Reshaping a minibinder against a translation initiation inhibitor

The starting design was a 66-residue minibinder that lay edge to edge with a β-strand of its target, a translation initiation inhibitor. Every structure here was modeled, so each effect on binding is a prediction and not a measurement.

Target sequence: MTDTADHPYSPAKRVGNHIYVSGALSVDRDYQPVASRREALDAALERMTERLATAGGELRHVVKLTYFVTDLTLREEANQQFHNHFSEARPARTFLEVSRLPYGSTVEIDAIAYVGED

Starting binder: MRIEIEFETDEYGEREVFATVYADDEDELARMRSREGMLAMGERLEAALRANGVEFDALFVGFREQ

Co-folded model of the target and the binder:
């Protein structure tokens, strides 16, 4: 079960009650890009969620999402995905249009989560 | 550099801010589209919006050449 083999550091880093996830790309486990617009968004979110879990976090703990997308018109599909997975305490989101991502990916999701007493 | 801002509320009640950042030339555009440049711009736009009392749930940033 290795999904961190090539990273120079952890796929998720916990600092106190905060968890930082980066590099959740829209690739399959062979690092081949997932082509469909919605499938790419789902692949990146699933990867982010898995990394978050290694540090003890769940989606409900996410307070900030940053999307790097090669096509900003993905907004509508991303909004549908977002509302399917987040209900009441929705995180803030920033979408940044990029020229390209590693491995030919079209989506990367970074996240900041807070796992503490509210 | 020039920035155009649009405000929208989606069907779920989320307040959306759309920022289109226009670079003056290709070199500036390339710097803006680097990972570091994009992150810095996103942070600067968030900070500026908050400093001006703009509440929002989502920020969308695109980069174009003028």
């Amino acid at each position: 079960m290795t999904d961190t083999a090539d990273h120079p550091y952890s796929p998720a880093k916990r600092v106190g009650n905060h968890i930082y996830v980066s590099g959740a790309l829209s690739v399959d486990r062979d690092y081949q890009p997932v082509a469909s617009r919605r499938e790419a968004l789902d692949a990146a979110l699933e990867r982010m969620t898995e990394r978050l879990a290694t540090a003890g976090g769940e989606l409900r703990h996410v307070v900030k999402l940053t999307y790097f997308v090669t096509d900003l018109t993905l907004r509508e599909e991303a909004n549908q995905q977002f509302h399917n997975h987040f209900s009441e305490a929705r995180p803030a989101r920033t979408f940044l249009e990029v020229s390209r991502l590693p491995y030919g990916s079209t989506v990367e999701i970074d996240a900041i989560a807070y796992v503490g007493e509210d | 550099m020039r920035i155009e801002i649009e405000f929208e509320t989606d069907e779920y009640g989320e307040r959306e801010v759309f920022a289109t950042v226009y670079a003056d030339d290709e070199d500036e555009l390339a710097r803006m589209r680097s990972r570091e440049g994009m992150l810095a711009m996103g942070e600067r736009l968030e900070a500026a919006l908050r400093a001006n009392g703009v509440e929002f749930d989502a920020l969308f940033v695109g980069f174009r050449e003028q």

The binder's third strand, with Leu59 and Val61 at its center, made backbone hydrogen bonds to target Arg93, Phe95 and Glu97. On one side, the binder's second helix covered target Phe68, Leu96 and Val98 and formed salt bridges with Lys64, Glu108 and Asp110. On the other, its first two strands and the loop between them met target Arg75, Asn79, His83 and Arg90.

Trial 1. The Glu36→Arg mutation was predicted to be neutral for binding. This position in the binder's second helix made no lasting contact with the target in either form, which probably explains why reversing its charge mattered so little. The starting design remained the current lead.

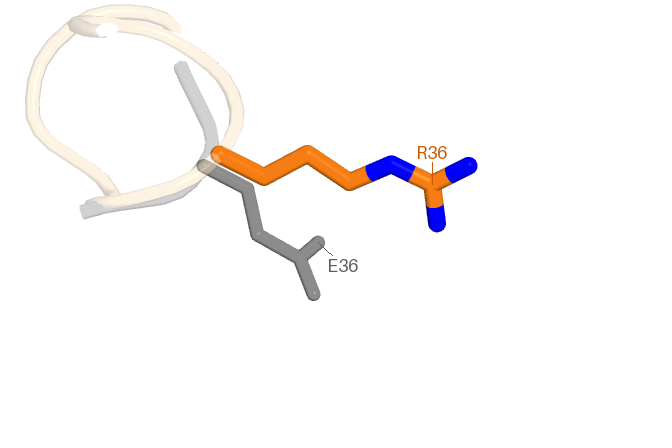
Glu36→Arg, with the old side chain gray and the new one orange; target residues, blue in these close-ups, are too distant to appear here. Each close-up shows one of several predicted models, with close polar atoms joined by dashes; some don't hold up in repeat predictions, and the text doesn't count them.

Trial 2. By the model's reckoning, combining Phe18→Tyr, Leu59→Phe and Phe60→His made a far weaker binder. In the current lead, Phe18 rested against target Arg75, Leu59 against Thr94, and Phe60 against Arg75 and Phe95. The variant could not be placed reliably. Extra bulk or polarity along the pairing strand may have spoiled the fit, but the blame could not be divided among the mutations.

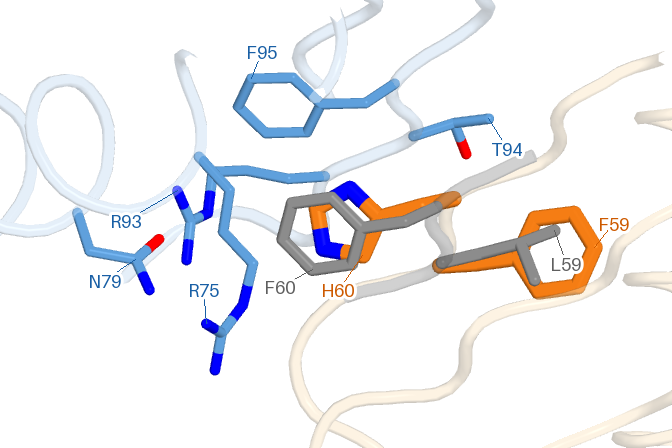
Leu59→Phe and Phe60→His, overlaid on the earlier pose near target Arg75, Thr94 and Phe95.

Trial 3. For Leu59→Gln alone, the computed verdict was a severely impaired binder. Leu59 had paired its backbone with target Arg93 and Phe95 while its side chain lay against Thr94, and with glutamine the model found no convincing arrangement. Glutamine has the same backbone groups, so the likely problem was a polar amide where a hydrophobic side chain had supported the strand.

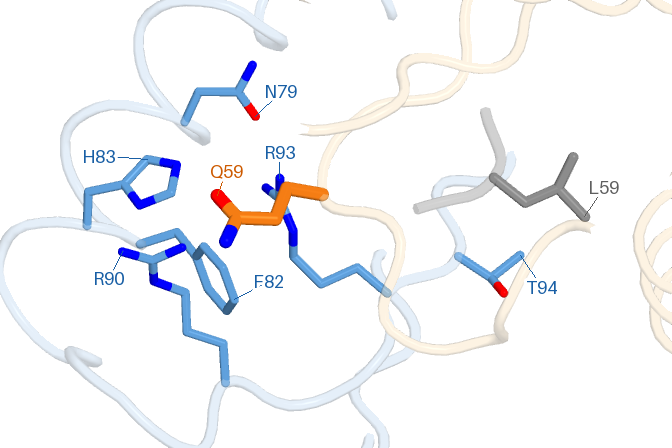
Leu59→Gln, overlaid on the earlier pose near target Phe82, Arg93 and Thr94.

Trial 4. Together, Arg35→Lys, Val61→His and Gly62→Arg hurt predicted binding. Arg35 had reached target Phe68, Glu108 and Asp110 from the second helix. On the third strand, Val61 had paired with target Phe95 and Glu97 and leaned on Leu96, while Gly62 only grazed Leu72 and Glu97. The variant's placement was uncertain, so crowding by larger, polar side chains on that strand was just one possible cause.

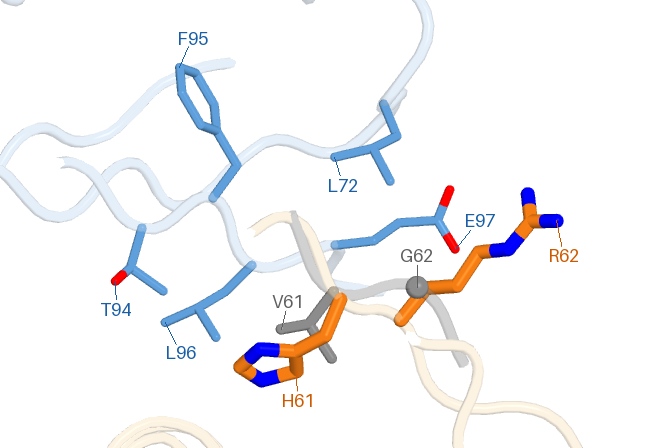
Val61→His and Gly62→Arg beside target Leu72, Phe95, Leu96 and Glu97.

Trial 5. The model rated Glu14→Asp with Glu16→Tyr, both on the second strand, a stronger binder than the current lead. The shorter Asp14 kept the salt bridge to target Arg90 and hydrogen-bonded to His83, which glutamate had simply rested against. Tyr16 gave up the salt bridge to target Arg75 but kept a hydrogen bond to Asn79 and also packed against it. Binder Glu46 lost its hydrogen bond to target Thr94. Either mutation could have supplied the gain, and both were carried forward.

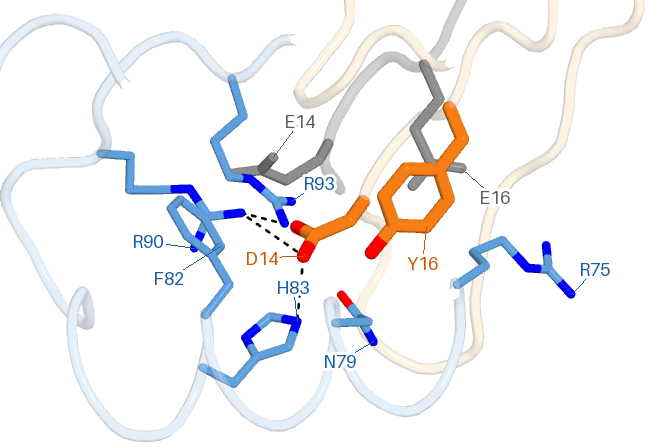
Glu14→Asp and Glu16→Tyr facing target Arg75, Asn79, His83 and Arg90.

Trial 6. Asp14→Thr with Arg35→Glu earned a prediction of badly impaired binding, and no dependable pose emerged. Threonine removed the charge that had paired with target Arg90, while glutamate put a negative charge where Arg35 had met target Glu108 and Asp110. Lost attraction at the first site and repulsion at the second were both plausible, and this trial could not separate them.

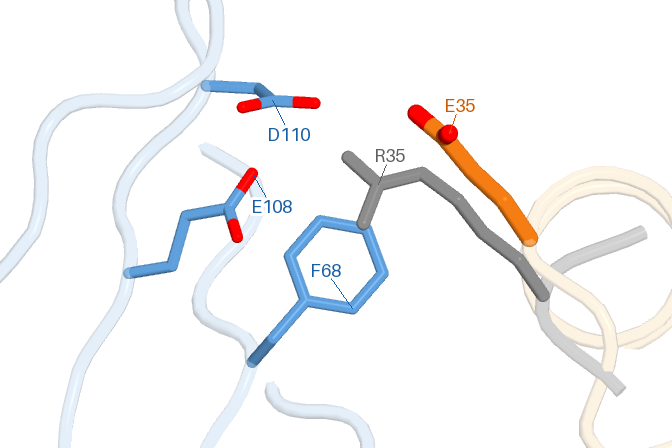
Arg35→Glu near target Phe68, Glu108 and Asp110.

Trial 7. Met38→Gly with Gly62→Ala helped binding in the model. Met38, in the second helix, had covered target Phe68, Leu96 and Val98, whereas glycine only brushed Leu96. Ala62 stayed at the fringe of target Leu72 and Glu97. Elsewhere, binder Arg33 gained a backbone hydrogen bond to target Ser99, and binder Asp10 and Glu46 gained hydrogen bonds to His83 and Thr94, respectively. Binder Glu8 let go of target Arg75, and Phe60 of Leu72. Removing bulk may have let the binder settle differently, although alanine might also have steadied the strand. This variant became the current lead.

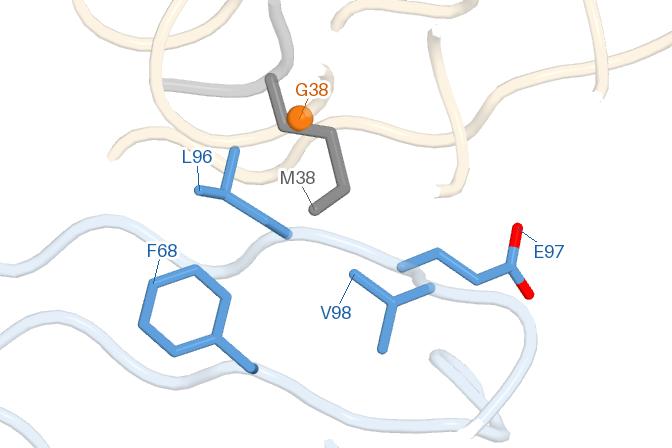
Met38→Gly over target Phe68, Leu96 and Val98.

Trial 8. As modeled, the variant with Arg35→Lys, Phe63→His and Arg64→Val was a weaker binder than the current lead. Lys35 retained target Phe68 and Glu108 but not Asp110. On the third strand, position 63 remained marginal, and Val64 could not replace arginine's salt bridge to target Glu97. Binder Glu46 and Ala58 also lost touch with target Thr94 and Arg93, respectively. The cost could have come from any of these changes.

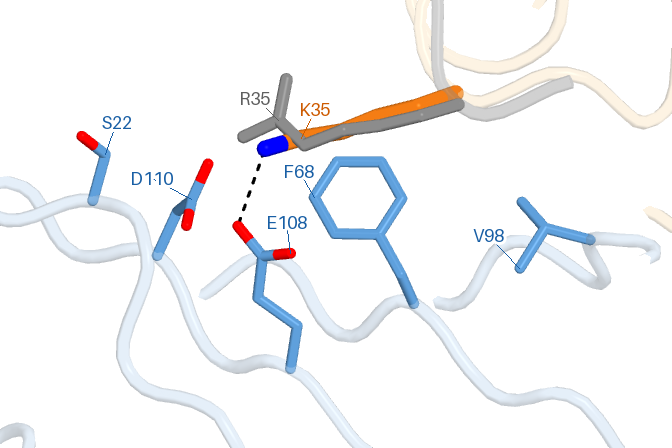
Arg35→Lys beside target Phe68, Glu108 and Asp110.

Trial 9. The predicted verdict on Asp14→Ala, Phe18→Trp and Leu39→Met was impaired binding. Ala14 could not form the salt bridge to target Arg90, and Trp18 lay against Arg75 just as phenylalanine had. In the second helix, Met39 kept target Phe68 but lost leucine's contact with Leu96. The missing charge and the looser packing were both reasonable suspects.

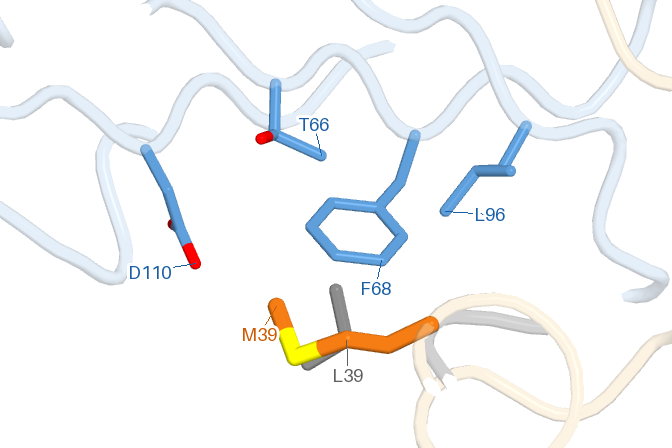
Leu39→Met near target Thr66, Phe68 and Leu96.

Trial 10. Ala58→Arg with Leu59→Ala was expected to hurt binding greatly, and the model could not settle on a complex. Ala58 had sat against target Arg93, so arginine there would bring a bulky positive group close to another. Alanine at 59 would remove most of the side chain that had met target Thr94. Either could have unsettled the strand pairing.

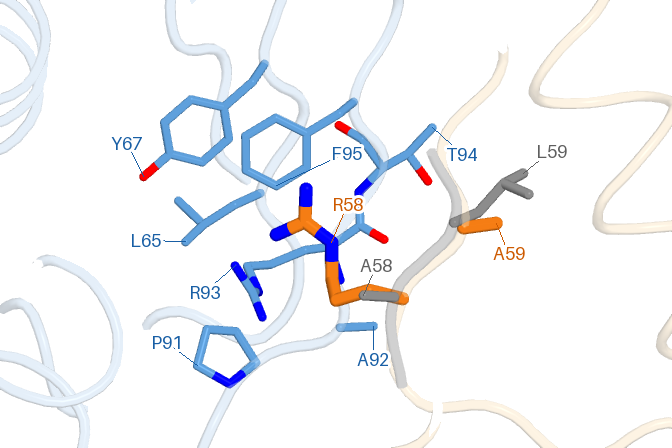
Ala58→Arg and Leu59→Ala, overlaid on the earlier pose along target Arg93, Thr94 and Phe95.

Trial 11. By the model's estimate, Tyr16→Glu made a stronger binder than the current lead. Restoring the original glutamate recovered the salt bridge to target Arg75 and kept the hydrogen bond to Asn79, while binder Phe60 regained target Leu72. A carboxylate apparently suited this spot better than an aromatic ring. That hinted that Asp14 had supplied the gain in trial 5, though the surrounding sequence had since changed. Glu16 was carried forward.

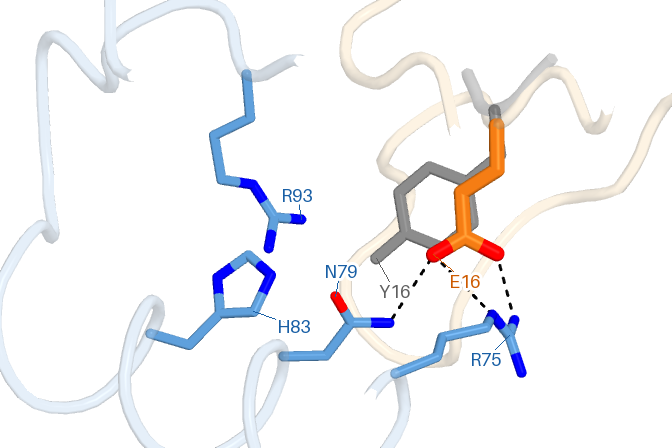
Tyr16→Glu facing target Arg75 and Asn79.

Trial 12. For Phe18→His, Arg35→Pro and Gly38→Ala together, the computed verdict was an improved binder. His18 made only glancing contact with target Arg75. Pro35 stayed against target Phe68 but gave up the salt bridges to Glu108 and Asp110, which were evidently dispensable in this combination. Ala38 packed against target Leu96, and binder Tyr12 picked up target Gln80. Proline often suits the start of a helix, and alanine favors helices more than glycine does, so a firmer second helix was a possible explanation. All three mutations entered the current lead, with their separate effects unknown.

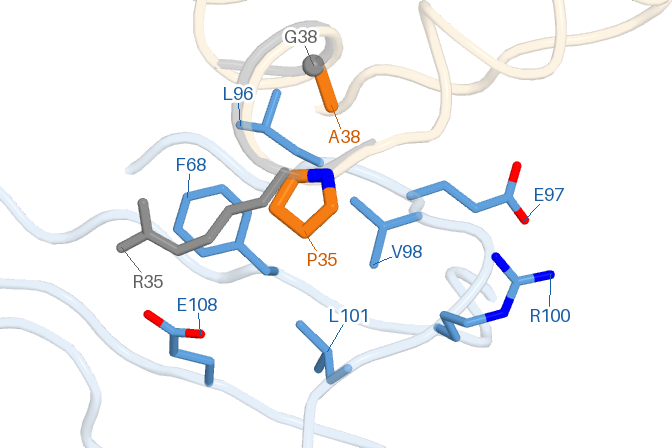
Arg35→Pro and Gly38→Ala over target Phe68, Leu96 and Val98.

Trial 13. Asp10→Lys with Glu46→Gln reduced predicted binding. Asp10, on the first strand, had been only loosely engaged, and lysine found a new salt bridge to target Glu76. In the second helix, however, Gln46 turned the salt bridge to target Lys64 into a hydrogen bond. Binder Glu8 lost its bridge to target Arg75, which had re-formed by then, and binder Tyr12 slipped off Asn79 and Gln80. The new ion pair seemingly did not repay these losses.

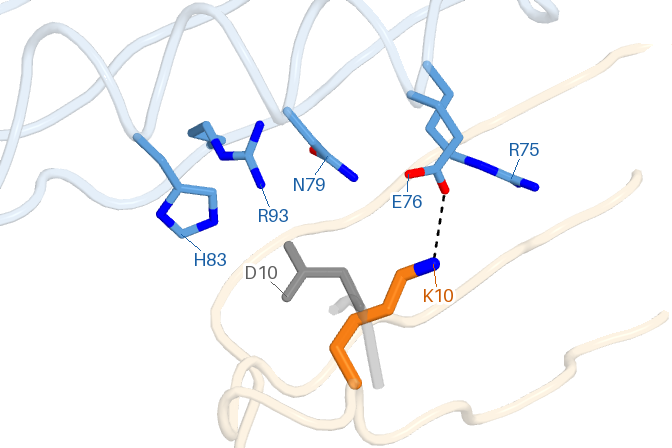
Asp10→Lys among target Arg75, Glu76, Asn79 and His83.

Trial 14. The model judged the variant with Asp10→Ile, Glu46→Met and Phe63→His a much weaker binder than the current lead and gave it no trustworthy placement. Methionine could not preserve Glu46's salt bridge to target Lys64, and isoleucine put a greasy group near the polar target residues Arg75, Asn79 and His83. Phe63 had hardly met target Glu97. The old contacts pointed toward position 46 but did not by themselves explain so large a drop.

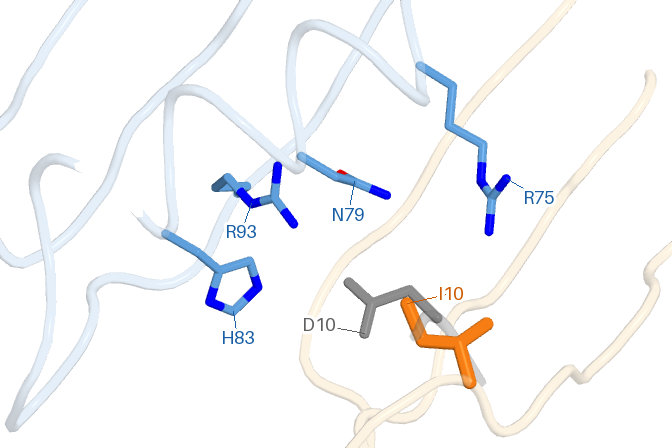
Asp10→Ile, overlaid on the earlier pose near target Arg75, Asn79, His83 and Arg93.

Trial 15. Glu16→Asn with Leu39→Ile came out heavily impaired in the prediction. Ile39 still packed against target Phe68 and Leu96, but the shorter, neutral Asn16 held neither Arg75 nor Asn79. Binder His18 engaged target Arg75 with packing and a hydrogen bond, while binder Glu8 lost that arginine and Tyr12 lost Asn79 and Gln80. Position 16 looked the likelier cause, although a β-branched isoleucine could also have strained the helix.

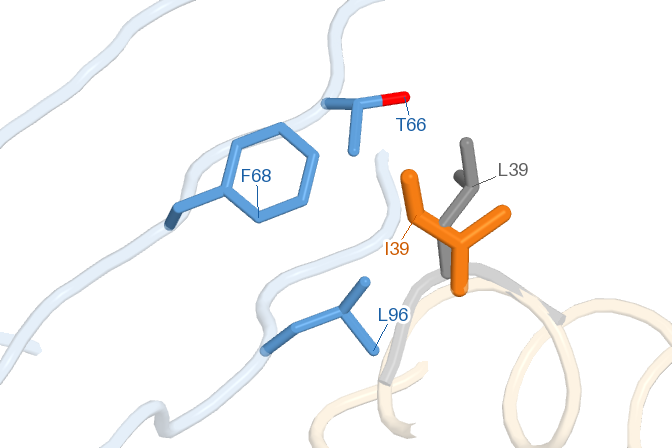
Leu39→Ile against target Thr66, Phe68 and Leu96.

Trial 16. The Leu59→Ile mutation left predicted binding about the same. Isoleucine preserved the backbone pairing with target Arg93 and Phe95 and the packing against Thr94, as might be expected of an equally sized hydrophobic residue well suited to strands. Binder Asp10 gained a hydrogen bond to target His83, and His18 packed against Arg75, without a clear benefit. The current lead kept its leucine.

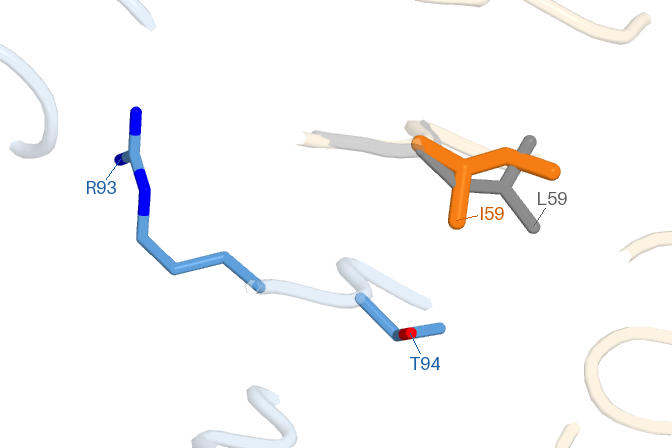
Leu59→Ile beside target Arg93 and Thr94.

Trial 17. By the model's reckoning, Glu16→Arg made a far weaker binder than the current lead, with no reliable pose. Glutamate had paired with target Arg75 and hydrogen-bonded to Asn79. Arginine would set positive charge against positive charge, the most likely reason this single mutation cost so much.

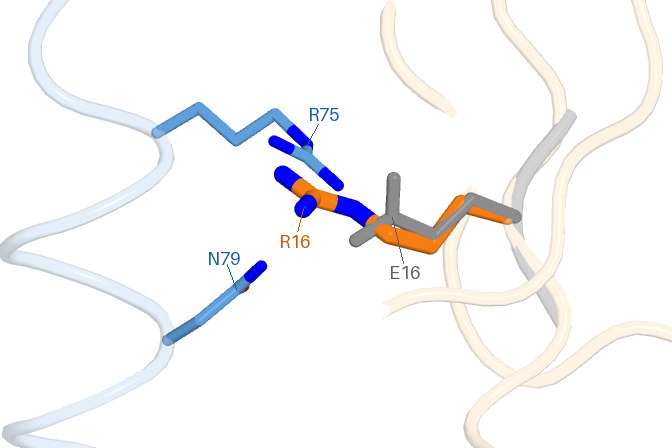
Glu16→Arg, overlaid on the earlier pose facing target Arg75 and Asn79.

The best design overall came from trial 12. It differed from the start by Glu14→Asp, Phe18→His, Arg35→Pro, Met38→Ala and Gly62→Ala, and it was predicted to bind far better, with a confidently modeled interface.

Final binder: MRIEIEFETDEYGDREVHATVYADDEDELARMRSPEGALAMGERLEAALRANGVEFDALFVAFREQ

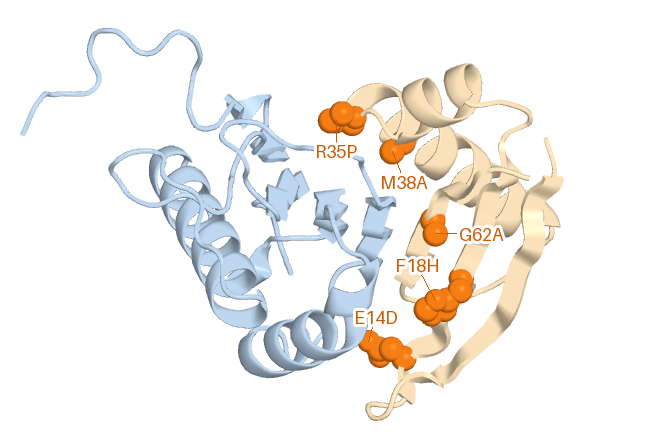
The final complex, with the target pale blue, the binder pale orange and the side chains that differ from the start shown as orange spheres.

The predictions favored a binder built around strand pairing, with binder residues 57 to 61 running along target Arg93 to Glu97. Position 59 wanted a medium-sized aliphatic side chain, leucine or isoleucine. Glutamine there was very costly, as were combinations containing alanine or phenylalanine. Binder Ala58, Phe60 and Val61 supplied the neighboring packing, and variants that made them polar or charged fared poorly, though always alongside other mutations.

The target's basic residues favored acidic partners. The clearest case was binder Glu16, facing target Arg75 and Asn79, where tyrosine was predicted to be weaker and arginine far weaker. The final design also paired binder Glu8 with target Arg75, Asp14 with Arg90 and His83, and Glu46 with Lys64. Binder Arg33 and Arg64 answered target Glu97, and Tyr12 rested on the helix bearing Asn79, Gln80 and His83.

Over target Phe68 and Leu96, the model favored compact nonpolar side chains: binder Pro35, Ala38 and Leu39. Neither a large residue at 38 nor salt bridges from 35 appeared necessary. On these predictions, the main things to avoid are polar or ill-fitting side chains in the middle of the pairing strand, removal of the acids at binder positions 14, 16 and 46, and like charges facing each other across the interface.